User: The target is an archaeal DUF5678 domain-containing protein, possibly just one domain of it, and the binder is a nanobody. Where do they meet?

Target sequence: MSMAKLLKEKKAYGRIRPELLEESKGKWVAICDGKVIVQGNEFDEVVKRAYEVAGGEVFYVTKVGEEQRVERRIYRNRSFNSPMDL

Starting nanobody: QVQLQESGGGLVQPGGSLRLSCAASGRTSSPYAMSWFRQAPGKEREFVAVALRSGGSTFYADSVQGRFTVSRDDAKNTVYLQMNSLKPEDTAVYYCAITLFPGVYGRYDYWGQGTQVTVSS

Computed backbone of the complex, before any changes:
């Protein structure tokens, strides 16, 4: 199930976050297999490149230092798409 | 449990067009991401296109940008891939894949069986 893989990548991001805050604050990042595979200034660029690099594997996308704002935007556009809906 | 049902593959001449469809069933909620991947013989599976539910954002691999259009009908939980100006290098098995959870990207729990697209004289 992809929920478990998402949580794994989010946990990996948490371990990397202190370093990213020092060097990449405000950048979008994609995390796959416990590593940053893409970063950049624009969400659309990061997601597109991550799809190409990840080769079909699950990846997590967030904005360094703005993670809660990103999550609020995702959840405000849904009625049943949160993990709690399952 | 989600089941994916693909259709629309076939044989077409270079420069031609095809439209692929993939319907998701077994749940009432709309998938977060509906995507297409392809695999040619002897090559690794590669990303083609994705449609996100929120805001209708779409993304394409560089090799298909401007020629392919992904779209979805959320009332039918169906994703489409309109393929125009087809080239022999587009020959592959095309797979539909979906994710259910918001903010999660890439391939997830559910894949279709694949539909063959062959571009040949």
């Amino acid at each position: 199930m992809s929920m478990a893989k998402l949580l794994k990548e989010k946990k990996a991001y948490g371990r990397i976050r202190p370093e990213l805050l020092e060097e990449s604050k405000g950048k979008w990042v994609a995390i796959c297999d416990g590593k940053v595979i893409v970063q950049g200034n624009e969400f659309d660029e990061v997601v597109k490149r991550a799809y190409e690099v990840a080769g079909g594997e699950v990846f997590y996308v967030t904005k360094v230092g703005e993670e809660q704002r990103v999550e609020r935007r995702i959840y405000r556009n849904r009625s049943f798409n949160s993990p709690m809906d399952l | 449990q989600v089941q994916l049902q693909e259709s629309g593959g076939g044989l077409v001449q270079p420069g031609g067009s095809l439209r692929l469809s993939c319907a998701a069933s077994g749940r009432t909620s709309s998938p977060y991401a509906m995507s297409w991947f392809r695999q040619a013989p002897g090559k690794e599976r590669e990303f083609v296109a994705v449609a996100l539910r929120s805001g209708g954002s779409t993304f394409y691999a560089d090799s298909v940008q401007g020629r392919f259009t992904v779209s979805r009908d959320d009332a039918k939980n169906t994703v489409y891939l309109q393929m125009n100006s087809l080239k022999p290098e587009d020959t592959a098995v095309y797979y539909c894949a979906i994710t259910l959870f918001p903010g999660v990207y890439g391939r997830y729990d559910y894949w279709g069986q694949g539909t063959q697209v062959t571009v040949s004289s």

Reply: The site spans the target's N-terminal helix, the helical stretch from Phe43 to Glu52, and the following loop and strand. The nanobody covers it with CDR2, CDR3 and framework residues, numbered sequentially rather than by an antibody scheme. All structures and binding changes here are computed, and none is confirmed by measurement.

User: How does p.Gly103Arg change binding?

Reply: It is predicted to erode binding. Gly103 in CDR3 lies lightly against the target's Leu6, Tyr60, Val61 and Ile74. The mutant has no reliable pose, perhaps because a long, charged side chain fits poorly among these largely nonpolar neighbors.

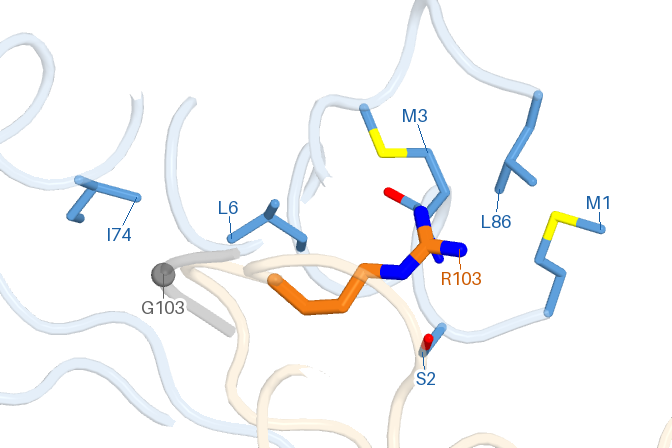
The p.Gly103Arg mutant laid onto the earlier pose near target Met3, Leu6 and Ile74, with the old side chain gray, the new one orange and target residues blue. Throughout, dashed lines are the polar contacts of just the one model drawn; some don't hold up in repeat predictions, and the text doesn't count them.

User: Does p.Tyr32Ser + p.Phe59Asn impair binding?

Reply: Yes, binding is predicted to suffer. Tyr32 in CDR1 has no stable contact, while Phe59 in CDR2 rests on the target's Asp44, Val47 and Lys48. The mutant's placement is uncertain. Losing that ring is a plausible cause, though the swaps aren't separated.

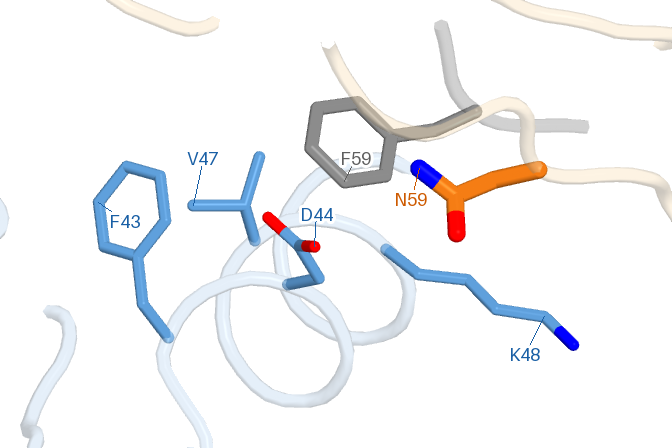
The p.Phe59Asn swap beside target Asp44, Val47 and Lys48.

User: What would you expect p.Gly106Thr + p.Asp109Asn to do?

Reply: Probably weaken binding. In CDR3, Gly106's backbone hydrogen-bonds to target Tyr51, and Asp109 hydrogen-bonds to target Met1 and Ser2. No dependable pose emerges. Threonine may restrict the backbone, or the lost charge may matter.

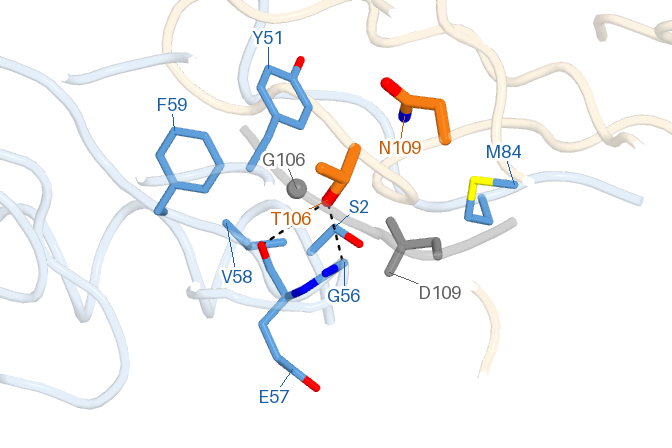
The p.Gly106Thr + p.Asp109Asn swaps with target Ser2, Tyr51 and Gly56.

User: Tell me whether p.Val50Tyr affects binding.

Reply: It seems to: predicted binding weakens. Val50 in CDR2 sits against target Tyr51, and the mutant cannot be placed with confidence. A large ring probably crowds a spot that valine already fills.

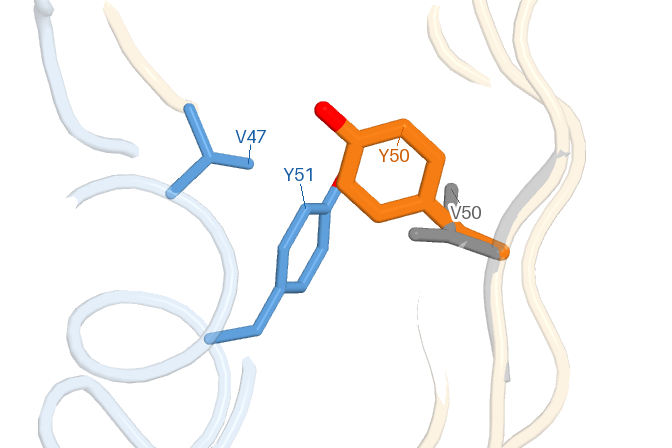
The p.Val50Tyr mutant laid onto the earlier pose, near target Val47 and Tyr51.

User: Explain briefly what p.Gly103Val does.

Reply: It lowers predicted binding. Glycine's light contacts around target Leu6 and Ile74 give way to an unsettled pose. Since uncharged valine fares poorly too, limited room or a need for backbone flexibility explains this position better than charge.

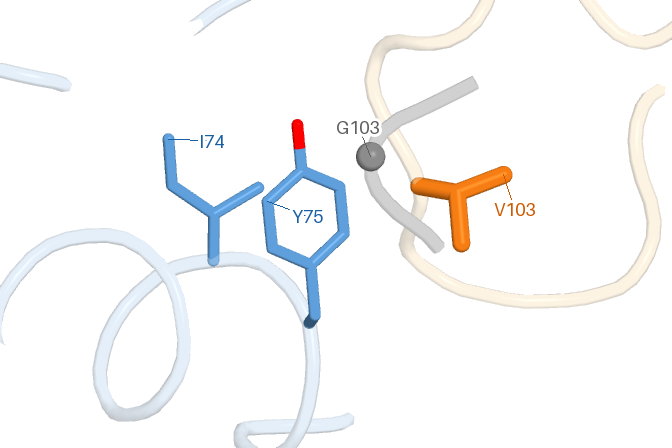
The p.Gly103Val swap near target Ile74 and Tyr75.

User: Does p.Ser57Arg + p.Arg107Glu impair binding?

Reply: No, it improves predicted binding, making this the best design so far. Ser57 in CDR2 has no lasting contact, whereas arginine lies against target Phe43 and Asp44 and forms a salt bridge with the latter. In CDR3, Glu107 gives up arginine's packing and backbone hydrogen bond with target Gly56 and only brushes Met1.

The pose shifts: binder Phe37 trades target Tyr51 for Gly55, Phe47 gains Glu52, and Tyr108 gains Tyr51, while CDR3 loses packing on Met3 and Ile74. The salt bridge could explain the gain, but neither swap is tested alone.

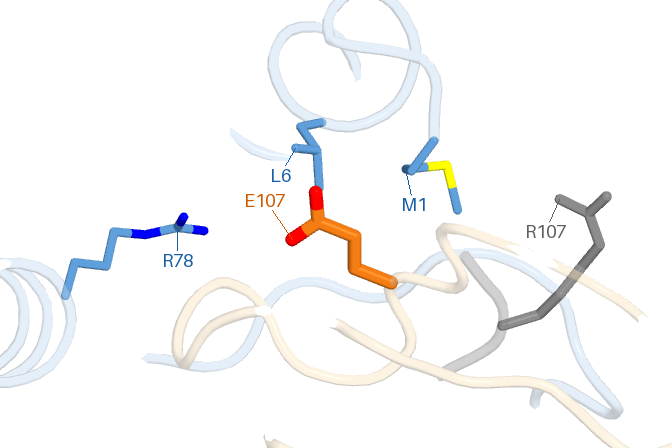
The p.Arg107Glu swap near target Met1, Leu6 and Arg78, with the old binder laid onto the new pose.

User: What would you expect from p.Gly26Ile + p.Arg53Ile?

Reply: Probably weaker binding. Position 26 in CDR1 makes no regular contact either way. In CDR2, Arg53 hydrogen-bonds to target Asn81, which isoleucine's side chain cannot do. The pose moves, and binder Phe37 leaves target Gly55. New contacts from binder Tyr105 to Tyr51 and Asp109 to Ser2 apparently don't compensate.

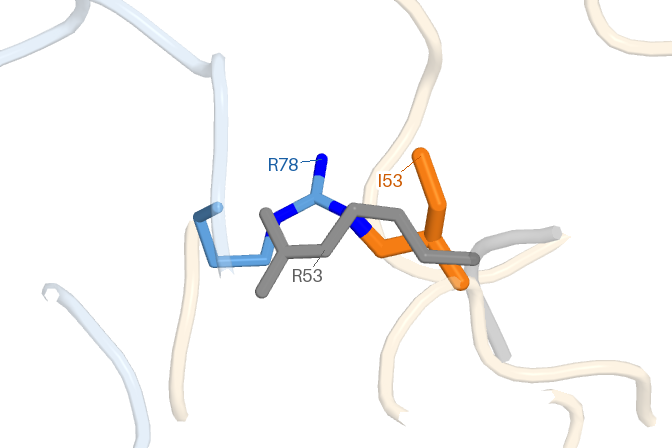
The p.Arg53Ile swap near target Arg78, with the old binder laid onto the new pose.

User: Tell me whether p.Thr99Gly affects binding.

Reply: It seems to: predicted binding improves greatly, and this becomes the best design so far. Neither residue at this CDR3 position has a steady target contact, so the effect looks indirect. Binder Phe59 gains packing on target Tyr51 as Tyr108 loses it, and binder Tyr32 and Tyr60 gain hydrogen bonds to Leu86 and Lys48, respectively. Glycine may let the loop settle more favorably.

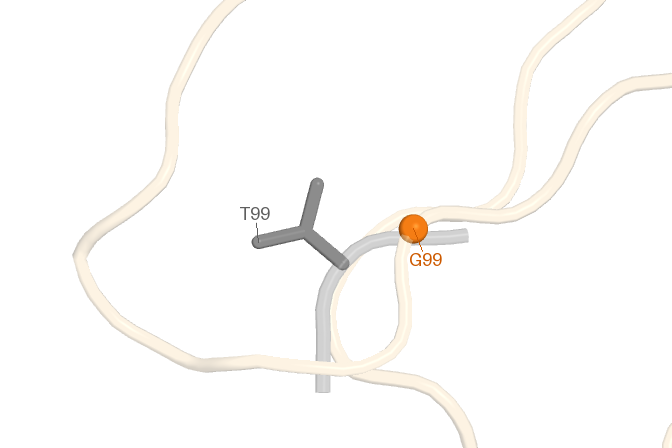
The p.Thr99Gly swap, with no target residue close enough to be drawn.

User: How does p.Tyr108Trp change binding?

Reply: It is predicted to reduce binding. Tyr108 in CDR3 now only grazes target Tyr51 and Gly56, while tryptophan presses against both. Binder Val104 and Tyr105 also gain packing, but Phe37 loses target Gly55, and Tyr32 and Arg57 lose hydrogen bonds to the target's C-terminal backbone. The larger ring may win its contacts at other residues' expense.

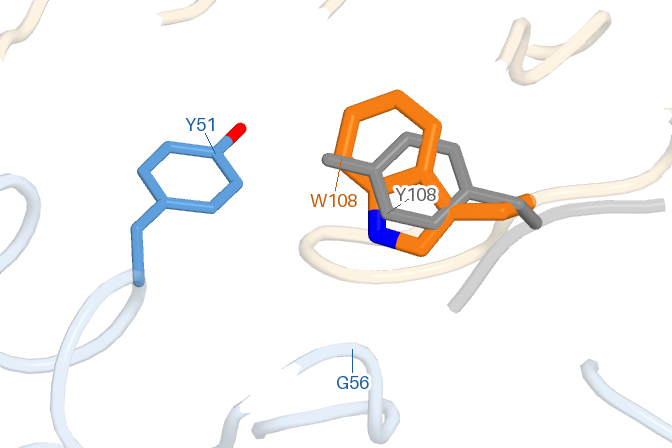
The p.Tyr108Trp swap beside target Tyr51 and Gly56.

User: Does p.Leu52Lys + p.Gly103Arg impair binding?

Reply: Yes, severely, according to the prediction. Leu52 in CDR2 just reaches target Tyr51, and Gly103 skims Leu6, Ile74 and Tyr75. The mutant finds no convincing pose. Arg103 is already unfavorable alone in the starting design, so lysine's share is unclear.

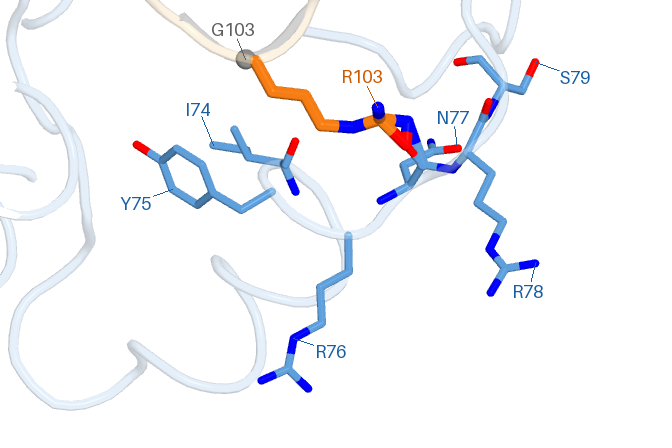
The p.Gly103Arg swap near target Ile74, Tyr75 and Arg78.

User: What would you expect p.Leu52Arg + p.Tyr108Trp to do?

Reply: Probably weaken binding. Arg52 turns a faint contact with target Tyr51 into a hydrogen bond, and Trp108 again lies against Tyr51 and Gly56. Binder Arg53 bonds to target Asn81, but Phe37 loses Gly55 and binder Tyr60 loses its bond to Lys48. The added hydrogen bonds don't appear to rescue the tryptophan.

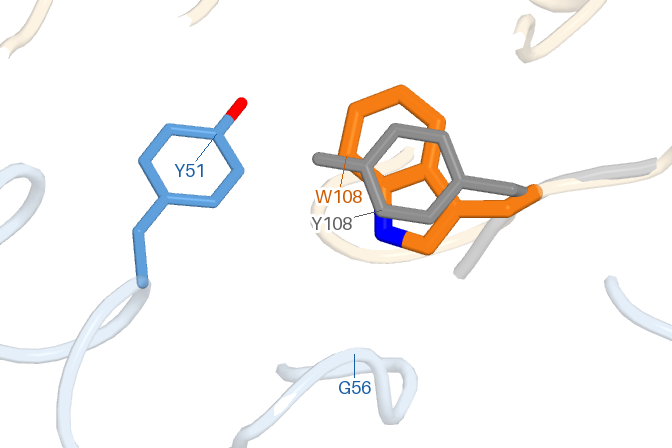
The p.Tyr108Trp swap with target Tyr51 and Gly56.

User: Tell me whether p.Arg57Pro + p.Pro102Val affects binding.

Reply: It seems to: modelled binding weakens. Proline forfeits Arg57's packing on target Phe43, salt bridge with Asp44 and hydrogen bond to Asp85's backbone. In CDR3, Pro102 rests on target Arg78, whereas valine merely brushes Asn77. The pose shifts, and hydrogen bonds to target Leu86 and Lys48 disappear. Both swaps remove contacts and alter backbone freedom, so either could be responsible.

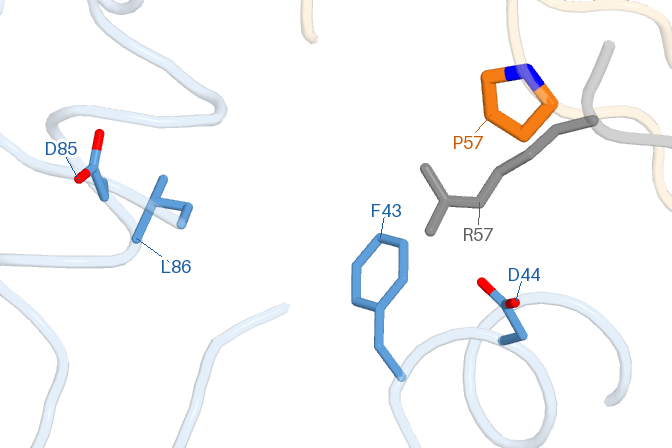
The p.Arg57Pro swap near target Phe43, Asp44 and Asp85.

User: Explain briefly what p.Tyr105Leu + p.Tyr108Phe does.

Reply: It boosts predicted binding, giving a new best design so far. In CDR3, Leu105 keeps tyrosine's packing and backbone hydrogen bond with the target's Phe59, but drops its contacts with Phe43, Val61 and Leu86. Phe108 settles against target Tyr51, which Tyr108 only grazes. Binder Tyr32, Arg57 and Tyr60 lose hydrogen bonds, so the contacts don't fully explain the gain. Smaller nonpolar side chains may simply fit better, though the credit belongs to the pair.

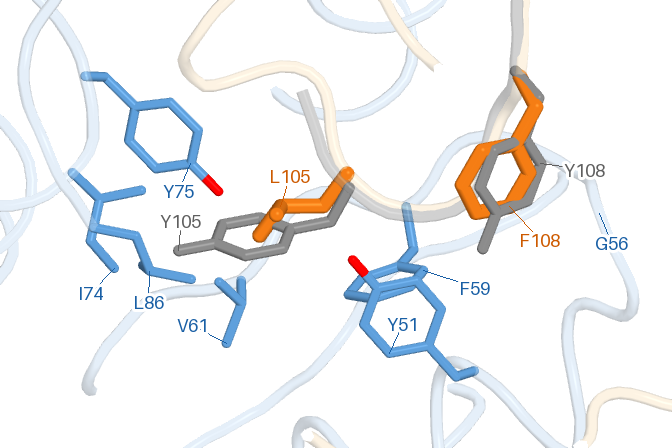
The p.Tyr105Leu + p.Tyr108Phe swaps with target Tyr51, Phe59 and Val61.

User: Does p.Phe59Thr impair binding?

Reply: Yes, the predicted loss is large. The binder's Phe59 spans target Asp44, Val47, Lys48 and Tyr51, while threonine reaches only Lys48 and Tyr51. This lone swap suggests that broad coverage of the helix matters.

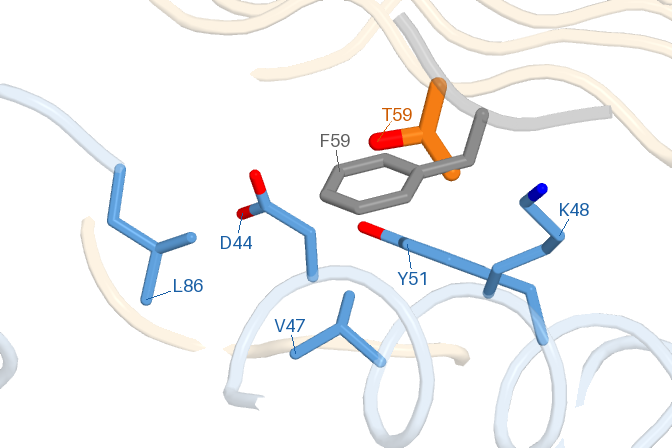
The p.Phe59Thr swap beside target Asp44, Val47, Lys48 and Tyr51.

User: What would you expect from p.Phe59His + p.Gly106Thr?

Reply: Probably much weaker binding. Binder Phe59 covers that helix, and Gly106 now shares a backbone hydrogen bond with target Glu57. The mutant has no trustworthy pose. Histidine's smaller, more polar ring may cover the helix poorly, and threonine may disturb the backbone pairing.

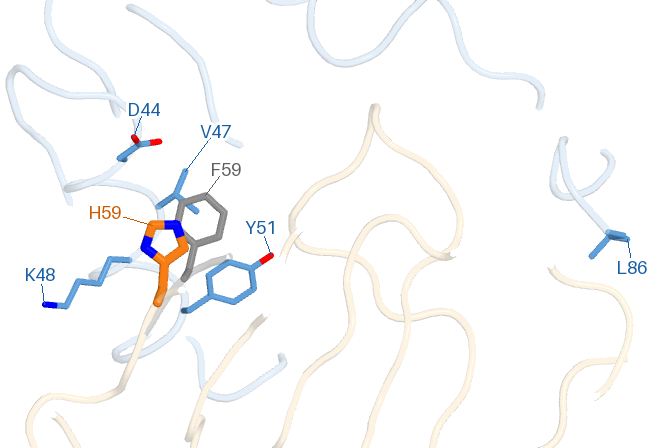
The p.Phe59His swap near target Val47, Lys48 and Tyr51.

User: Tell me whether p.Phe59Arg + p.Val104Ala affects binding.

Reply: It seems to: predicted binding falls sharply. Val104 in CDR3 only skims target Ser2, Met3, Leu6 and Val58, and the mutant's pose is unresolved. Arginine might be expected to suit target Asp44, but it replaces a nonpolar ring with positive charge beside Lys48. That fits the other results at position 59, although alanine may contribute.

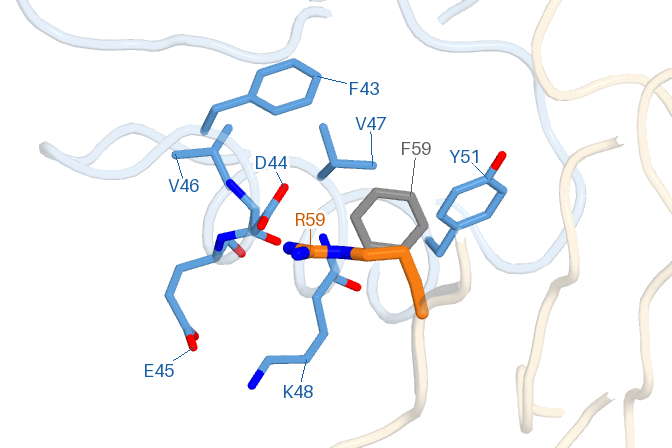
The p.Phe59Arg swap near target Asp44, Val47 and Lys48, with the mutant laid onto the earlier pose.

User: How does p.Gly103Ser + p.Asp109Leu change binding?

Reply: It is predicted to erode binding. Ser103 firms up glycine's light contact with target Tyr75, while Leu109 loses aspartate's slight touch on Ser2. Binder Arg45 gains a hydrogen bond to target Gly55, and Val104 gains packing on Ser2 and Val58. However, binder Glu107 loses its packing and salt bridge with target Lys5, which may outweigh those gains.

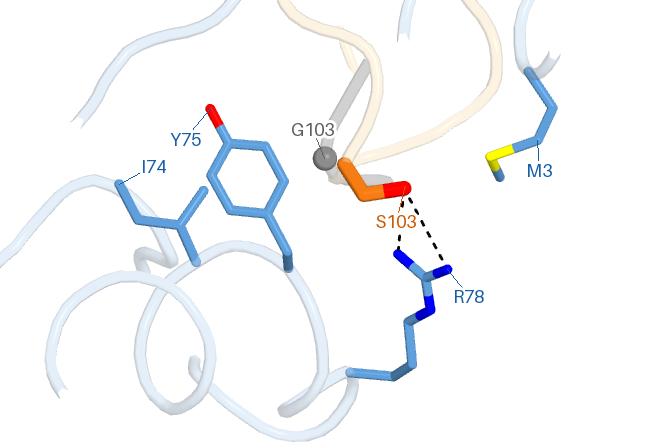
The p.Gly103Ser swap near target Met3, Ile74 and Tyr75.

User: Which design comes out best overall?

Reply: The one carrying p.Ser57Arg + p.Thr99Gly + p.Tyr105Leu + p.Arg107Glu + p.Tyr108Phe. It is predicted to bind far better than the start, with a confidently modelled interface.

Final nanobody: QVQLQESGGGLVQPGGSLRLSCAASGRTSSPYAMSWFRQAPGKEREFVAVALRSGGRTFYADSVQGRFTVSRDDAKNTVYLQMNSLKPEDTAVYYCAIGLFPGVLGEFDYWGQGTQVTVSS

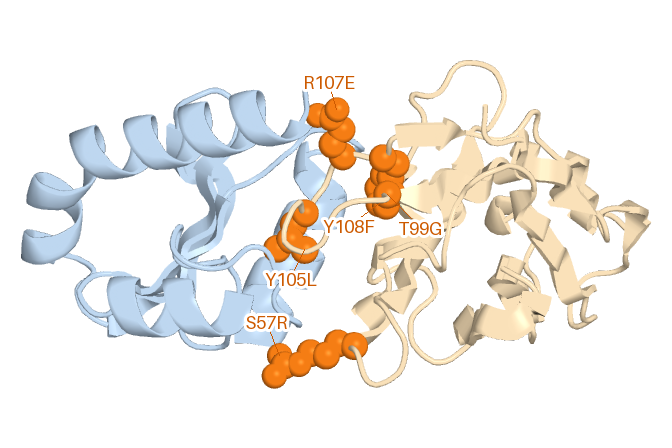
The final complex, with the target pale blue, the binder pale orange and side chains that differ from the start as orange spheres.

User: What does this target want from a binder?

Reply: The predictions favor nonpolar coverage of the helix around target Tyr51, supplied by binder Phe47, Val50, Phe59 and Phe108, with Phe37 on the adjoining Gly55 and Gly56. Binder Leu105 and Gly106 pair their backbones with target Phe59 and Glu57. Salt bridges link binder Arg57 to Asp44, Asp62 to Lys48 and Glu107 to Lys5. Glycine is favored at binder position 99, apparently for loop shape, and at 103. The support for Arg57, Leu105, Glu107 and Phe108 comes from paired swaps.

The predictions disfavor smaller or polar replacements for binder Phe59, tyrosine at 50, tryptophan at 108 and added bulk at 103. Threonine at 106 also looks unfavorable, though it appears only alongside other swaps. Added local contact is not enough if it unsettles the rest of the interface.